The target is a TIGR04076 family protein from Actinomycetota.

Target sequence: MLPGSERVRVVVEKIDEMRGSGRVGDSFEVNGTALTLPPGGTFCPEALAVVLPIVVMRQSPLPADSWLIRKPWICGADARENLVMRVEGLDADEQESTEPGTEVTE

Starting antibody Fv, with VH and VL each numbered sequentially: VH: EVQLVQSGAEVKKPGSSVKVSCKASGYTFNNYVISWVRQAPGQGLEWMGEILPTYGTTYYAQKFQGRVTITADESTSTAYMELSSLRSEDTAVYYCARRKVDTFYFDYWGQGTLVTVSS VL: NFMLTQPHSVSESPGKTVTISCTRSSGGTIGASVQWYQQRPGSAPTTVIYRADERPSGVPDRFSGSIDSSSNSASLTISGLKTEDEADYYCQSGEPFEITIVFGGGTKLTVL

This is the structural model for those sequences.
């Protein structure tokens, strides 16, 4: 089992033909149950609706043959647009670091 | 501290094989991908392939398919790259590098292993 | 496979700004997942930019990255050039779904 990530980021990785579902680089994060966007950022609601269930899945431990481990990309609803989102776990691997959490700096 | 420490330099004859090791420490070995990247003298970086140790899942660049074998040993936290049927063009520095399963970003690199193929 | 094309060399004076391009060709769009590595002679590469525009801890803010979708390219910009910035620079990207990782051909930066 690969551990789940409480913090998950979704990034629009590629768009073949822009049809109004947003821009390459659009992103959001979910930490536990809280969703945030970068300052001034937007995210297409249709793309969000497609990917949110996958975010929840990525927050849970994943079995050995999970497709999400092998290929962490999700397409948007419009096949002509071919909008591809990457689902990334942000929790750092446990290290021999001495602090329980990282200071918020930036 | 995350570290990737590779085996020492090797001199090989054409037609033989080489196996380079990459020992990982400072993180959970099974949860990260280990990639292998080589660099011939005076040339650029070339991705060869990778392994996710937890599942033994491998991907190989098409150029090396059939000649490269990448393996991992969980008990020693060590990845291996074996390149067979060596040619003089395979003379290069071979690097291992780590990435998360869900990014293409190599955050830590080994020190490199020089493999010289000469007759 | 796709290709990433970089200029073979660039040069600029200390204190000035240089931009290194990385253009994707042979099909597909350049994605948001573009990395830039610095390599000094005899050393392993080190990351100066990841995910197009993010800097690892310890990389000076004079290093920046961007994507230009209209030209299908990424750029690394180094402002306030120092002689220590003289190195080879590589862009790198991957292809979603088909795990394929490609490096650009590299750019030698000379600081004169």
């Amino acid at each position: 089992m690969l551990p789940g990530s409480e913090r998950v980021r979704v990034v629009v990785e590629k768009i073949d033909e822009m049809r109004g579902s947003g821009r390459v680089g659009d992103s959001f994060e979910v930490n536990g149950t809280a969703l945030t966007l970068p300052p001034g950022g937007t995210f297409c609601p249709e793309a969000l609706a497609v990917v949110l269930p996958i975010v929840v899945m990525r927050q849970s431990p994943l079995p050995a043959d999970s497709w999400l481990i092998r290929k962490p990309w999700i397409c948007g609803a419009d096949a002509r647009e071919n909008l591809v989102m990457r689902v990334e776990g942000l929790d750092a691997d446990e290290q021999e670091s001495t602090e329980p959490g990282t200071e918020v700096t930036e | 501290e995350v570290q990737l420490v590779q085996s020492g330099a090797e001199v090989k004859k054409p037609g033989s094989s080489v196996k380079v090791s990459c020992k990982a420490s400072g993180y959970t070995f099974n949860n990260y991908v280990i990639s292998w990247v080589r660099q011939a003298p005076g040339q650029g970086l070339e991705w060869m392939g990778e392994i996710l140790p937890t599942y033994g899942t491998t991907y190989y660049a098409q150029k090396f398919q059939g000649r490269v074998t990448i393996t991992a040993d969980e008990s020693t936290s060590t990845a291996y790259m074996e390149l067979s049927s060596l040619r003089s063009e395979d003379t290069a520095v071979y690097y291992c590098a780590r990435r998360k399963v869900d990014t293409f970003y190599f955050d830590y690199w080994g020190q490199g292993t020089l493999v010289t193929v000469s007759s | 496979n796709f290709m990433l094309t970089q200029p073979h060399s660039v040069s600029e004076s200390p204190g000035k700004t240089v931009t290194i391009s990385c253009t994707r060709s042979s099909g597909g769009t350049i994605g948001a997942s573009v990395q830039w590595y610095q390599q000094r002679p005899g050393s392993a590469p080190t990351t100066v930019i990841y995910r197009a525009d993010e800097r690892p801890s310890g990389v000076p803010d004079r290093f920046s990255g961007s994507i230009d979708s209209s030209s299908n390219s990424a750029s690394l910009t180094i402002s306030g050039l120092k002689t220590e910035d003289e190195a080879d620079y590589y862009c790198q990207s991957g292809e979603p779904f088909e795990i394929t990782i490609v490096f650009g051909g590299g750019t030698k930066l000379t600081v004169l």

Every structure and binding outcome here is a prediction from a modeled interface, not a measurement.

Let's talk about VL p.Ser33Asp. It is predicted to leave binding about the same. The backbone of this CDR-L1 residue hydrogen-bonds to target Glu13 with either side chain, and the aspartate also rests against target Arg86. Nearby, VL Ala32 gains contact with target Glu13, while VH Thr103 loses its touch on target Glu88. A bond made through the backbone can survive a change of side chain, which may explain the tolerance. The starting design remains the running best.

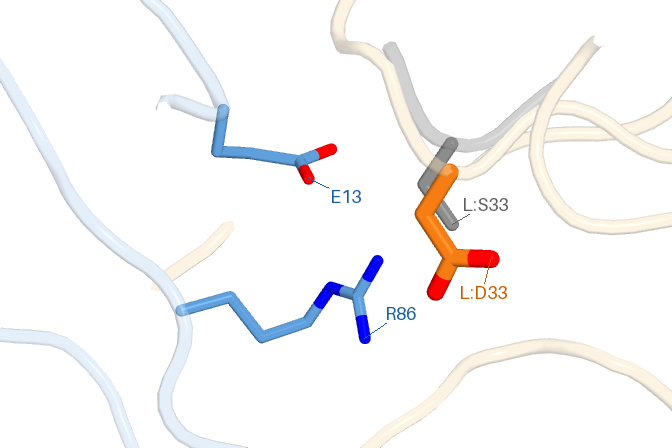
VL p.Ser33Asp, with the old side chain in gray, the new one in orange, and target Glu13 and Arg86 in blue. The close-ups each come from a single predicted structure, whose polar contacts are dashed; the text counts only contacts that most of the models share.

Variant VL p.Ala32Ser is annotated as affinity-lowering in the prediction. The alanine, in CDR-L1, makes a backbone-to-backbone hydrogen bond with target Glu13. With serine, the complex cannot be modeled reliably, so there are no new contacts to compare. An added hydroxyl may be awkward where two backbones approach closely, at least in this version of the binder. Alanine stays.

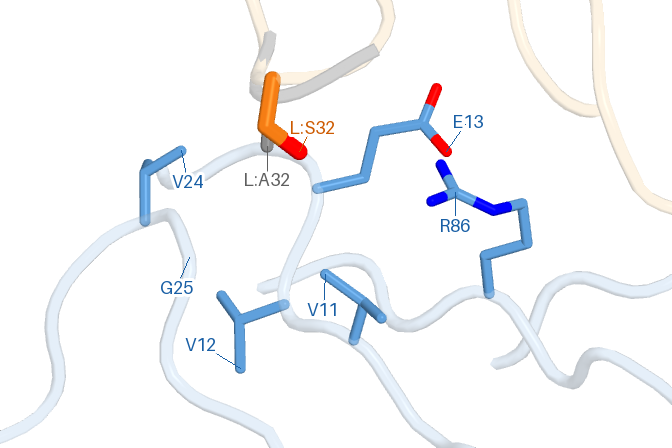
VL p.Ala32Ser near target Val11, Val12, Glu13, Val24, Gly25 and Arg86.

Here VH p.Thr54Leu raises predicted binding by a large margin. The threonine in CDR-H2 has no lasting contact with the target, whereas leucine reaches target Leu2. Pairing two nonpolar side chains shields both from water, a plausible source of the gain. Elsewhere, VH Thr28 gains a hydrogen bond to target Glu94 and VH Val33 settles against target Arg70, although VL Phe97 loses a backbone bond to target Lys71 and VL Ile99 leaves target Trp73. This variant becomes the running best.

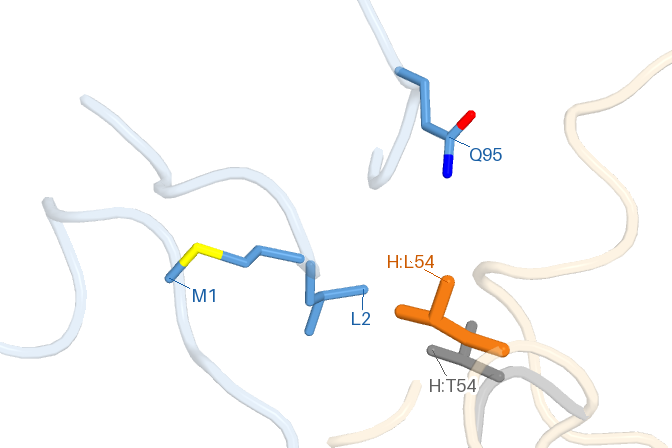
VH p.Thr54Leu with target Met1, Leu2 and Gln95.

Let's talk about VL p.Phe97Ile. It is expected to hurt binding. In the running best, this CDR-L3 phenylalanine lies across target Trp73, Ile74, Cys75 and Val84, a hydrophobic patch on the target's strands. Isoleucine holds none of them steadily, and both the salt bridge from VH Glu50 to target Arg70 and the backbone bond from VL Thr29 to target Lys14 disappear. Since isoleucine is also hydrophobic, the patch seems to need the reach and flat face of a ring. Phenylalanine is retained.

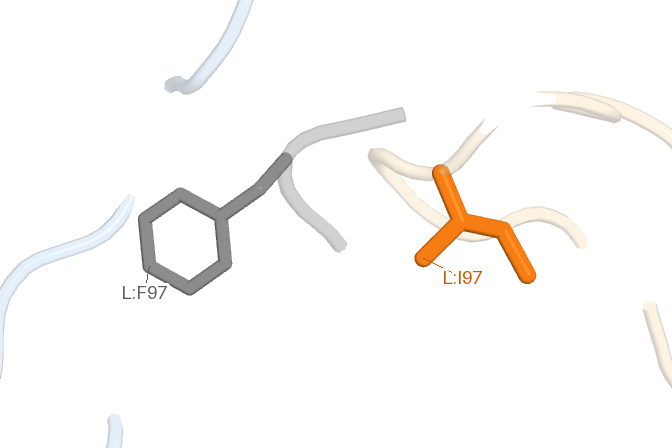
VL p.Phe97Ile, with the old binder laid onto the new pose and no target residue close enough to draw.

Variant VL p.Ala32Lys is predicted to be strongly affinity-lowering. It puts a long, charged side chain where the CDR-L1 backbone pairs with that of target Glu13, and no dependable bound arrangement emerges. A lysine near a glutamate might look attractive, but a salt bridge needs room and suitable geometry. Crowding is a reasonable guess, though no contacts are available to confirm it. The substitution is dropped.

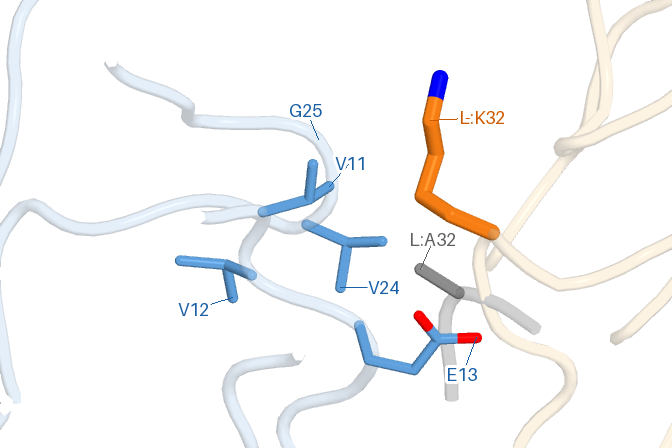
VL p.Ala32Lys near target Val11, Val12, Glu13, Val24 and Gly25.

Here VH p.Tyr59Asn lowers modeled binding. The CDR-H2 tyrosine leans against target Arg70, and the shorter asparagine has no stable partner. That arginine also loses its contact with VH Val33, its salt bridge with VH Glu50 and a hydrogen bond from VH Thr57. The ring may therefore hold a flexible side chain where other residues can engage it. Gains elsewhere, including a bond from VH Tyr55 to the backbone of target Ala64, do not make up the difference, and tyrosine stays.

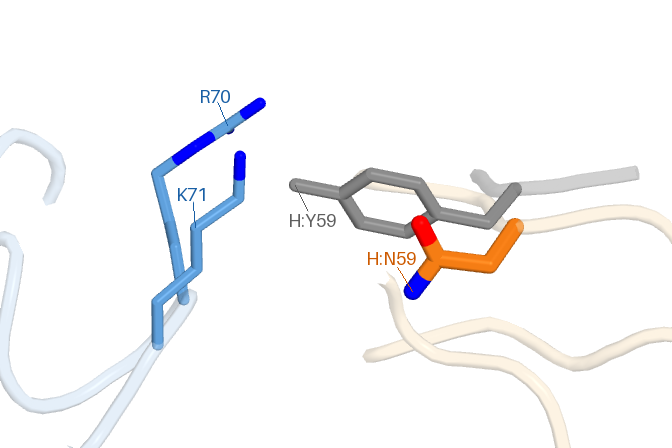
VH p.Tyr59Asn with target Arg70 and Lys71.

Let's talk about VH p.Glu50Trp. It is predicted to hurt binding severely. This CDR-H2 glutamate supplies the negative charge that pairs with target Arg70, and with tryptophan in its place the binder cannot be positioned with confidence. The substitution both removes a charge and adds considerable bulk, so this step cannot tell us which matters more. The running best is unchanged.

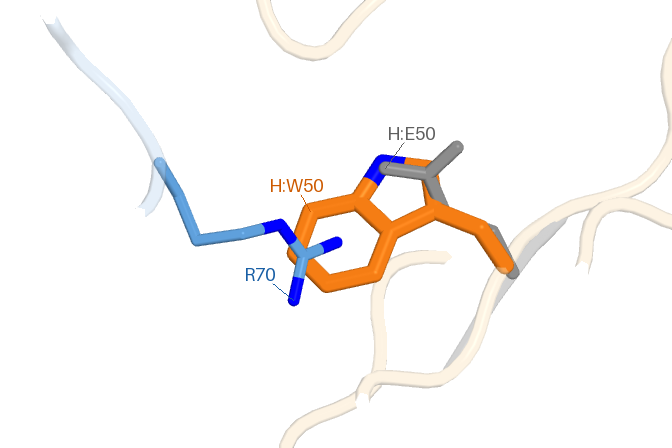
VH p.Glu50Trp laid onto the earlier design's pose, beside target Arg70.

Variant VH p.Thr28Gly is computed to be affinity-lowering. The threonine in CDR-H1 hydrogen-bonds to target Glu94 through both backbone and side chain, and sits against target Glu94 and Gln95. Glycine keeps none of this, and VH Val101 also parts from target Leu2. Glycine lacks the hydroxyl and makes a loop more flexible, which could explain why even the backbone bond goes. Threonine is kept.

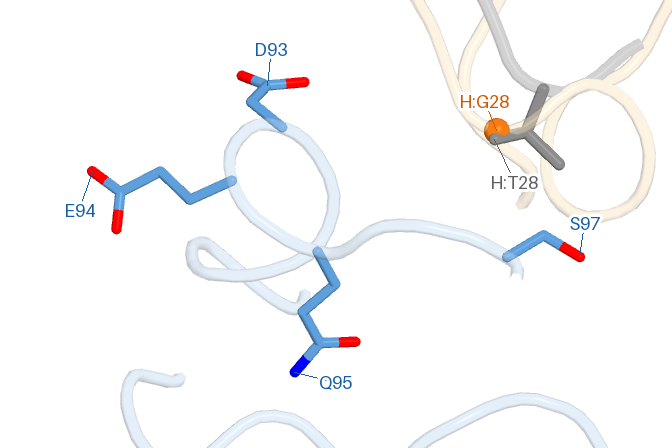
VH p.Thr28Gly with target Asp93, Glu94, Gln95 and Ser97.

Here VH p.Phe104Ser raises predicted binding. The CDR-H3 phenylalanine touches target Trp73, while the serine has no consistent target contact. VH Tyr55 gains contact with target Met1, but VH Thr28 loses its side-chain bond and packing with target Glu94. These changes do not readily explain the improvement. They do show that a visible aromatic contact is no guarantee that a residue is the best choice for its position. The serine joins VH Leu54 in the running best.

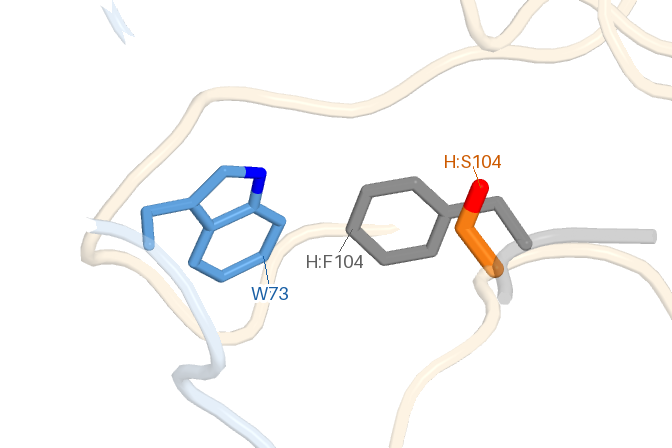
VH p.Phe104Ser beside target Trp73.

Let's talk about VL p.Asp53Asn. It makes no real difference to predicted binding. The aspartate in CDR-L2 has no regular partner on the target, and asparagine only grazes target Glu99. Meanwhile, VH Tyr32 trades its contacts with target Asp93 for a hydrogen bond to target Asp91. The substituted position seems too peripheral for its charge to matter much, and the change is not carried forward.

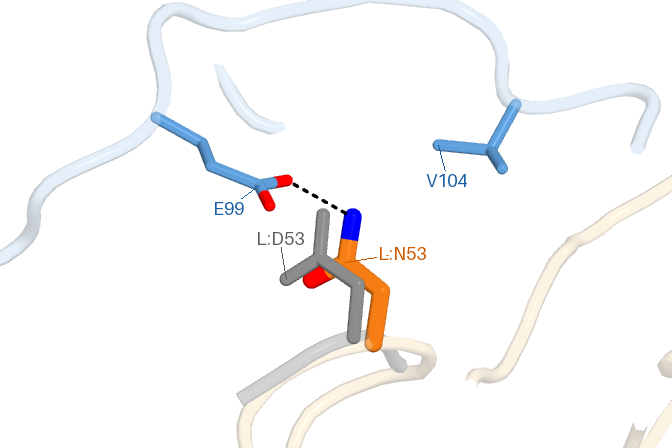
VL p.Asp53Asn with target Glu99 and Val104.

Variant VH p.Leu52Gly is annotated as sharply affinity-lowering in the model. This CDR-H2 leucine only brushes target Ile69 and Arg70, and glycine still brushes the arginine, so direct contacts say little. The neighbors are more informative: VH Val33 loses target Arg70, and VH Tyr55 loses target Met1 and its bond to the backbone of target Leu2. Although VH Pro53 and Val101 find new contacts, the pattern suggests that leucine braces the surrounding loops. It stays in place.

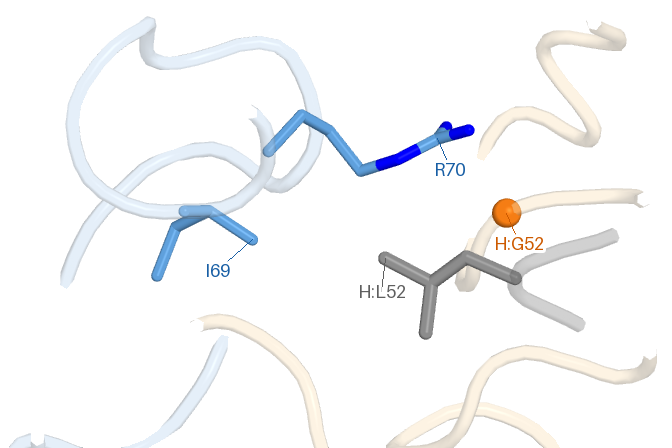
VH p.Leu52Gly with target Ile69 and Arg70.

Here VL p.Glu54Asp keeps predicted binding roughly steady. The CDR-L2 glutamate forms a salt bridge with target Arg9. Aspartate, with the same charge on a shorter arm, meets target Ser97 instead, and the binder's pose shifts. VH Tyr32 again moves from target Asp93 to Asp91, and VH Lys100 gains contact with target Glu88. Either the bridge contributes little or the rearrangement compensates for it. The running best keeps glutamate.

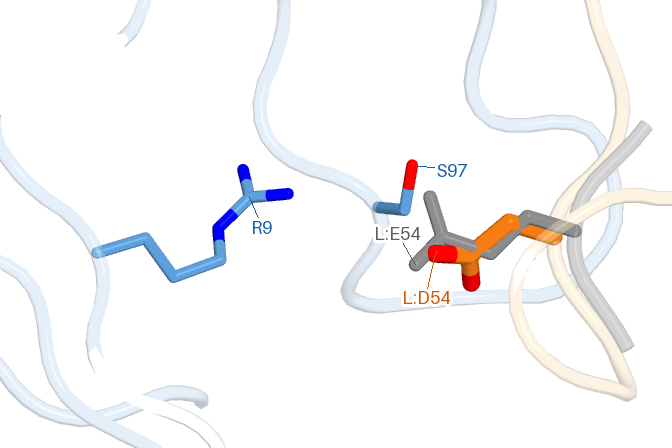
VL p.Glu54Asp with target Arg9 and Ser97.

Let's talk about VL p.Ala52Val. It is predicted to help binding. Neither residue at this CDR-L2 position makes a sustained contact with the target, so the effect is probably indirect. VH Ser104 gains a hydrogen bond to target Arg86, and VL Arg51 no longer sits close to that same positive charge. The larger valine may adjust its neighbors enough to ease the repulsion, although bonds from VH Tyr32 to target Asp93 and from VL Ser33 to target Glu13 are lost. Valine enters the running best.

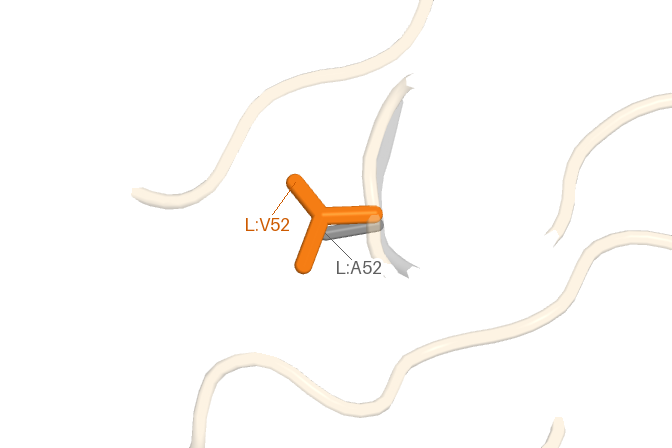
VL p.Ala52Val, with no target residue near enough to be shown.

Variant VL p.Ala32Ser, now made in the updated running best, is predicted to be affinity-preserving. Serine keeps the backbone pairing with target Glu13, though it loses the alanine's packing against that residue. The same substitution lowers predicted binding in the starting design, so tolerance of a small polar group here appears to depend on the rest of the binder. With no gain on offer, alanine remains.

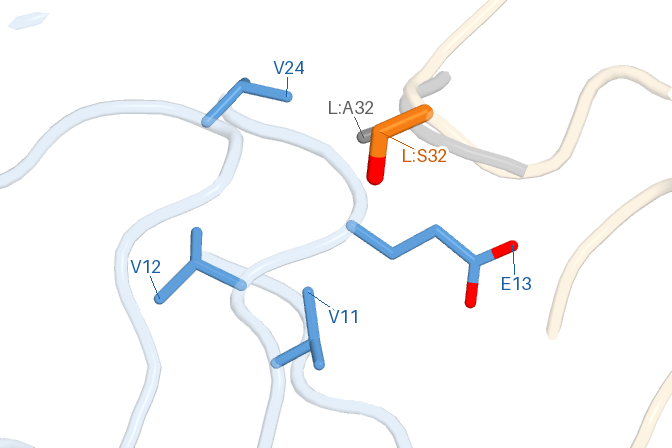
VL p.Ala32Ser near target Val11, Val12, Glu13 and Val24.

Here VH p.Tyr32Glu lowers computed binding. The CDR-H1 tyrosine rests on target Asp93 and hydrogen-bonds to target Glu96, while glutamate engages neither. This stretch of the target is rich in acidic residues and probably repels another carboxylate. VH Arg98 and Lys100 do gain salt bridges to target Glu94, but the lysine gives up its bond to the backbone of target Gly89. The substitution is set aside.

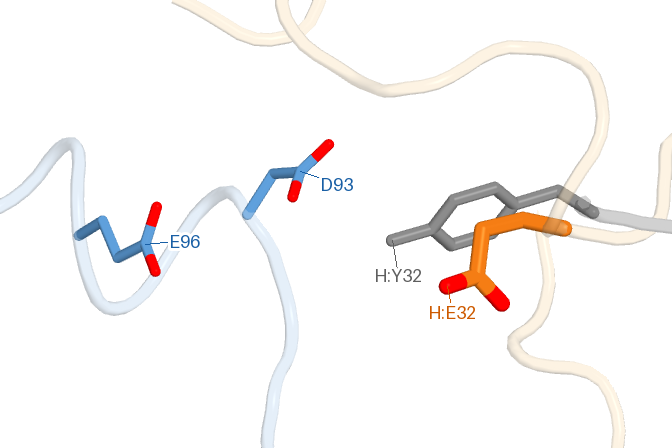
VH p.Tyr32Glu with target Asp93 and Glu96.

Let's talk about VH p.Tyr59Gln. It is expected to hurt binding. Glutamine only skims target Arg70, where tyrosine lies against it, and the arginine again loses interactions with VH Val33, Glu50 and Thr57. Both a shorter and a longer amide thus disturb the same cluster, which strengthens the inference that the aromatic face helps organize it. The running best keeps its tyrosine.

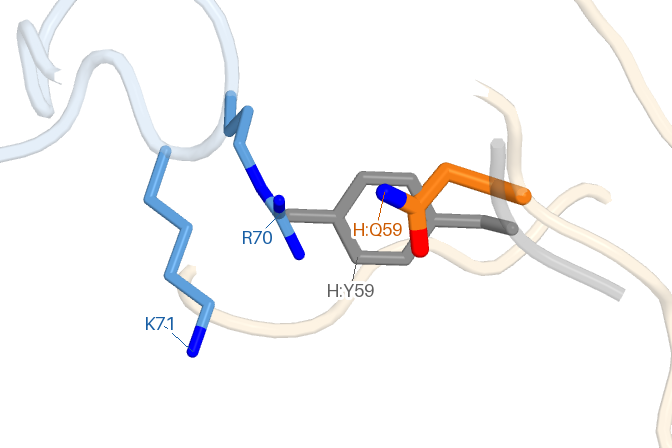
VH p.Tyr59Gln with target Arg70 and Lys71.

Variant VL p.Glu54His is modeled as affinity-preserving. The salt bridge to target Arg9 gives way to a hydrogen bond and close contact with target Glu96, and VL Arg51 switches its own bridge from target Glu88 to Glu96. As with aspartate at this position, alternative polar contacts seem able to stand in for the original pairing. Histidine is not carried forward.

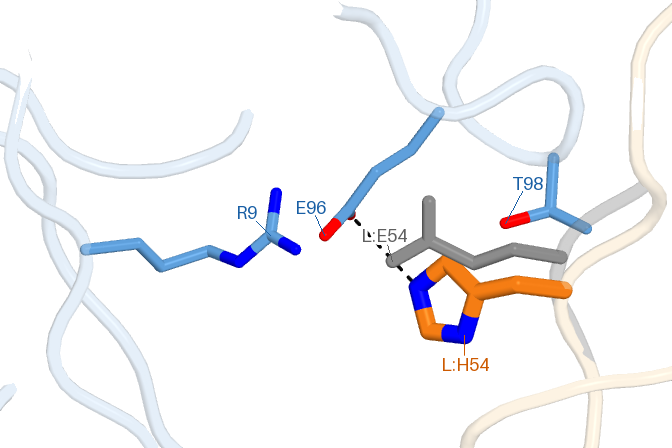
VL p.Glu54His with target Arg9, Glu96 and Thr98.

Here VH p.Lys100Pro lowers predicted binding steeply. The CDR-H3 lysine hydrogen-bonds to the backbone of target Gly89, and the proline variant yields no trustworthy model of the complex. Proline cannot donate a hydrogen bond and restricts the backbone, so it may also distort the loop that presents VH Asp102 to target Arg58. Lysine is retained.

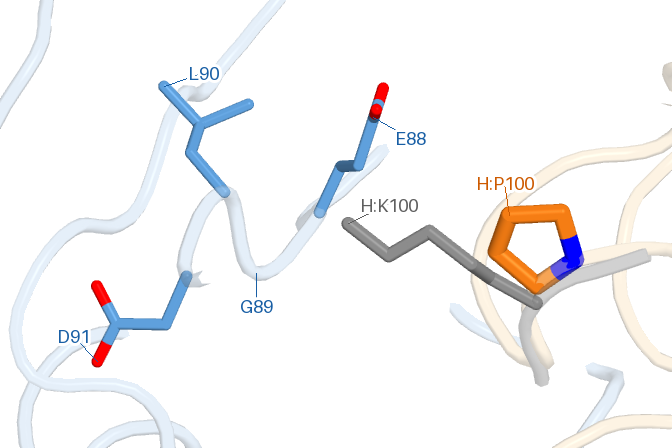
VH p.Lys100Pro laid onto the earlier design's pose, with target Glu88, Gly89, Leu90 and Asp91.

The best design overall carries VH p.Thr54Leu, VH p.Phe104Ser and VL p.Ala52Val. It is predicted to bind far better than the start, and its interface is modeled with confidence.

Final sequence: VH: EVQLVQSGAEVKKPGSSVKVSCKASGYTFNNYVISWVRQAPGQGLEWMGEILPLYGTTYYAQKFQGRVTITADESTSTAYMELSSLRSEDTAVYYCARRKVDTSYFDYWGQGTLVTVSS VL: NFMLTQPHSVSESPGKTVTISCTRSSGGTIGASVQWYQQRPGSAPTTVIYRVDERPSGVPDRFSGSIDSSSNSASLTISGLKTEDEADYYCQSGEPFEITIVFGGGTKLTVL

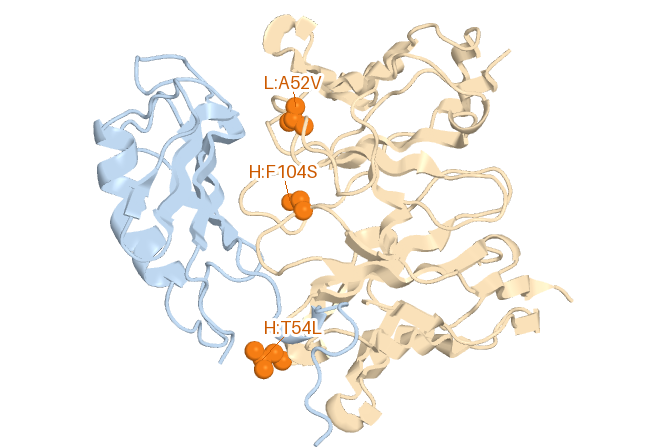
The whole final complex, with the target in pale blue, the binder in pale orange and the side chains that differ from the start as orange spheres.

The predictions favor a binder that covers two nonpolar areas of this target. Leucine at VH 54, alongside VH Tyr55, meets target Met1 and Leu2, while an aromatic ring at VL 97 spans the patch around target Trp73 and Val84. Target Arg70 is best served by an acid at VH 50 and an aromatic ring at VH 59, with VH Leu52 apparently supporting them. The acidic stretch from target Asp93 to Glu96 suits neutral hydrogen-bond donors such as VH Thr28 and Tyr32. In CDR-H3, VH Lys100 bonds to the backbone of target Gly89 and VH Asp102 pairs with target Arg58, although no step tests that aspartate directly.

Around target Arg86, the predictions prefer a small polar serine to phenylalanine at VH 104, and valine to alanine at VL 52, which seems to act through its neighbors. VL 33, 53 and 54 tolerate the polar substitutions tried, whereas VL 32 is safest as alanine beside the backbone of target Glu13. The changes to avoid, on these predictions, are a long charged residue at VL 32, tryptophan in place of the acid at VH 50, glycine at VH 28 or 52, proline at VH 100, a negative charge at VH 32, and loss of the rings at VH 59 and VL 97.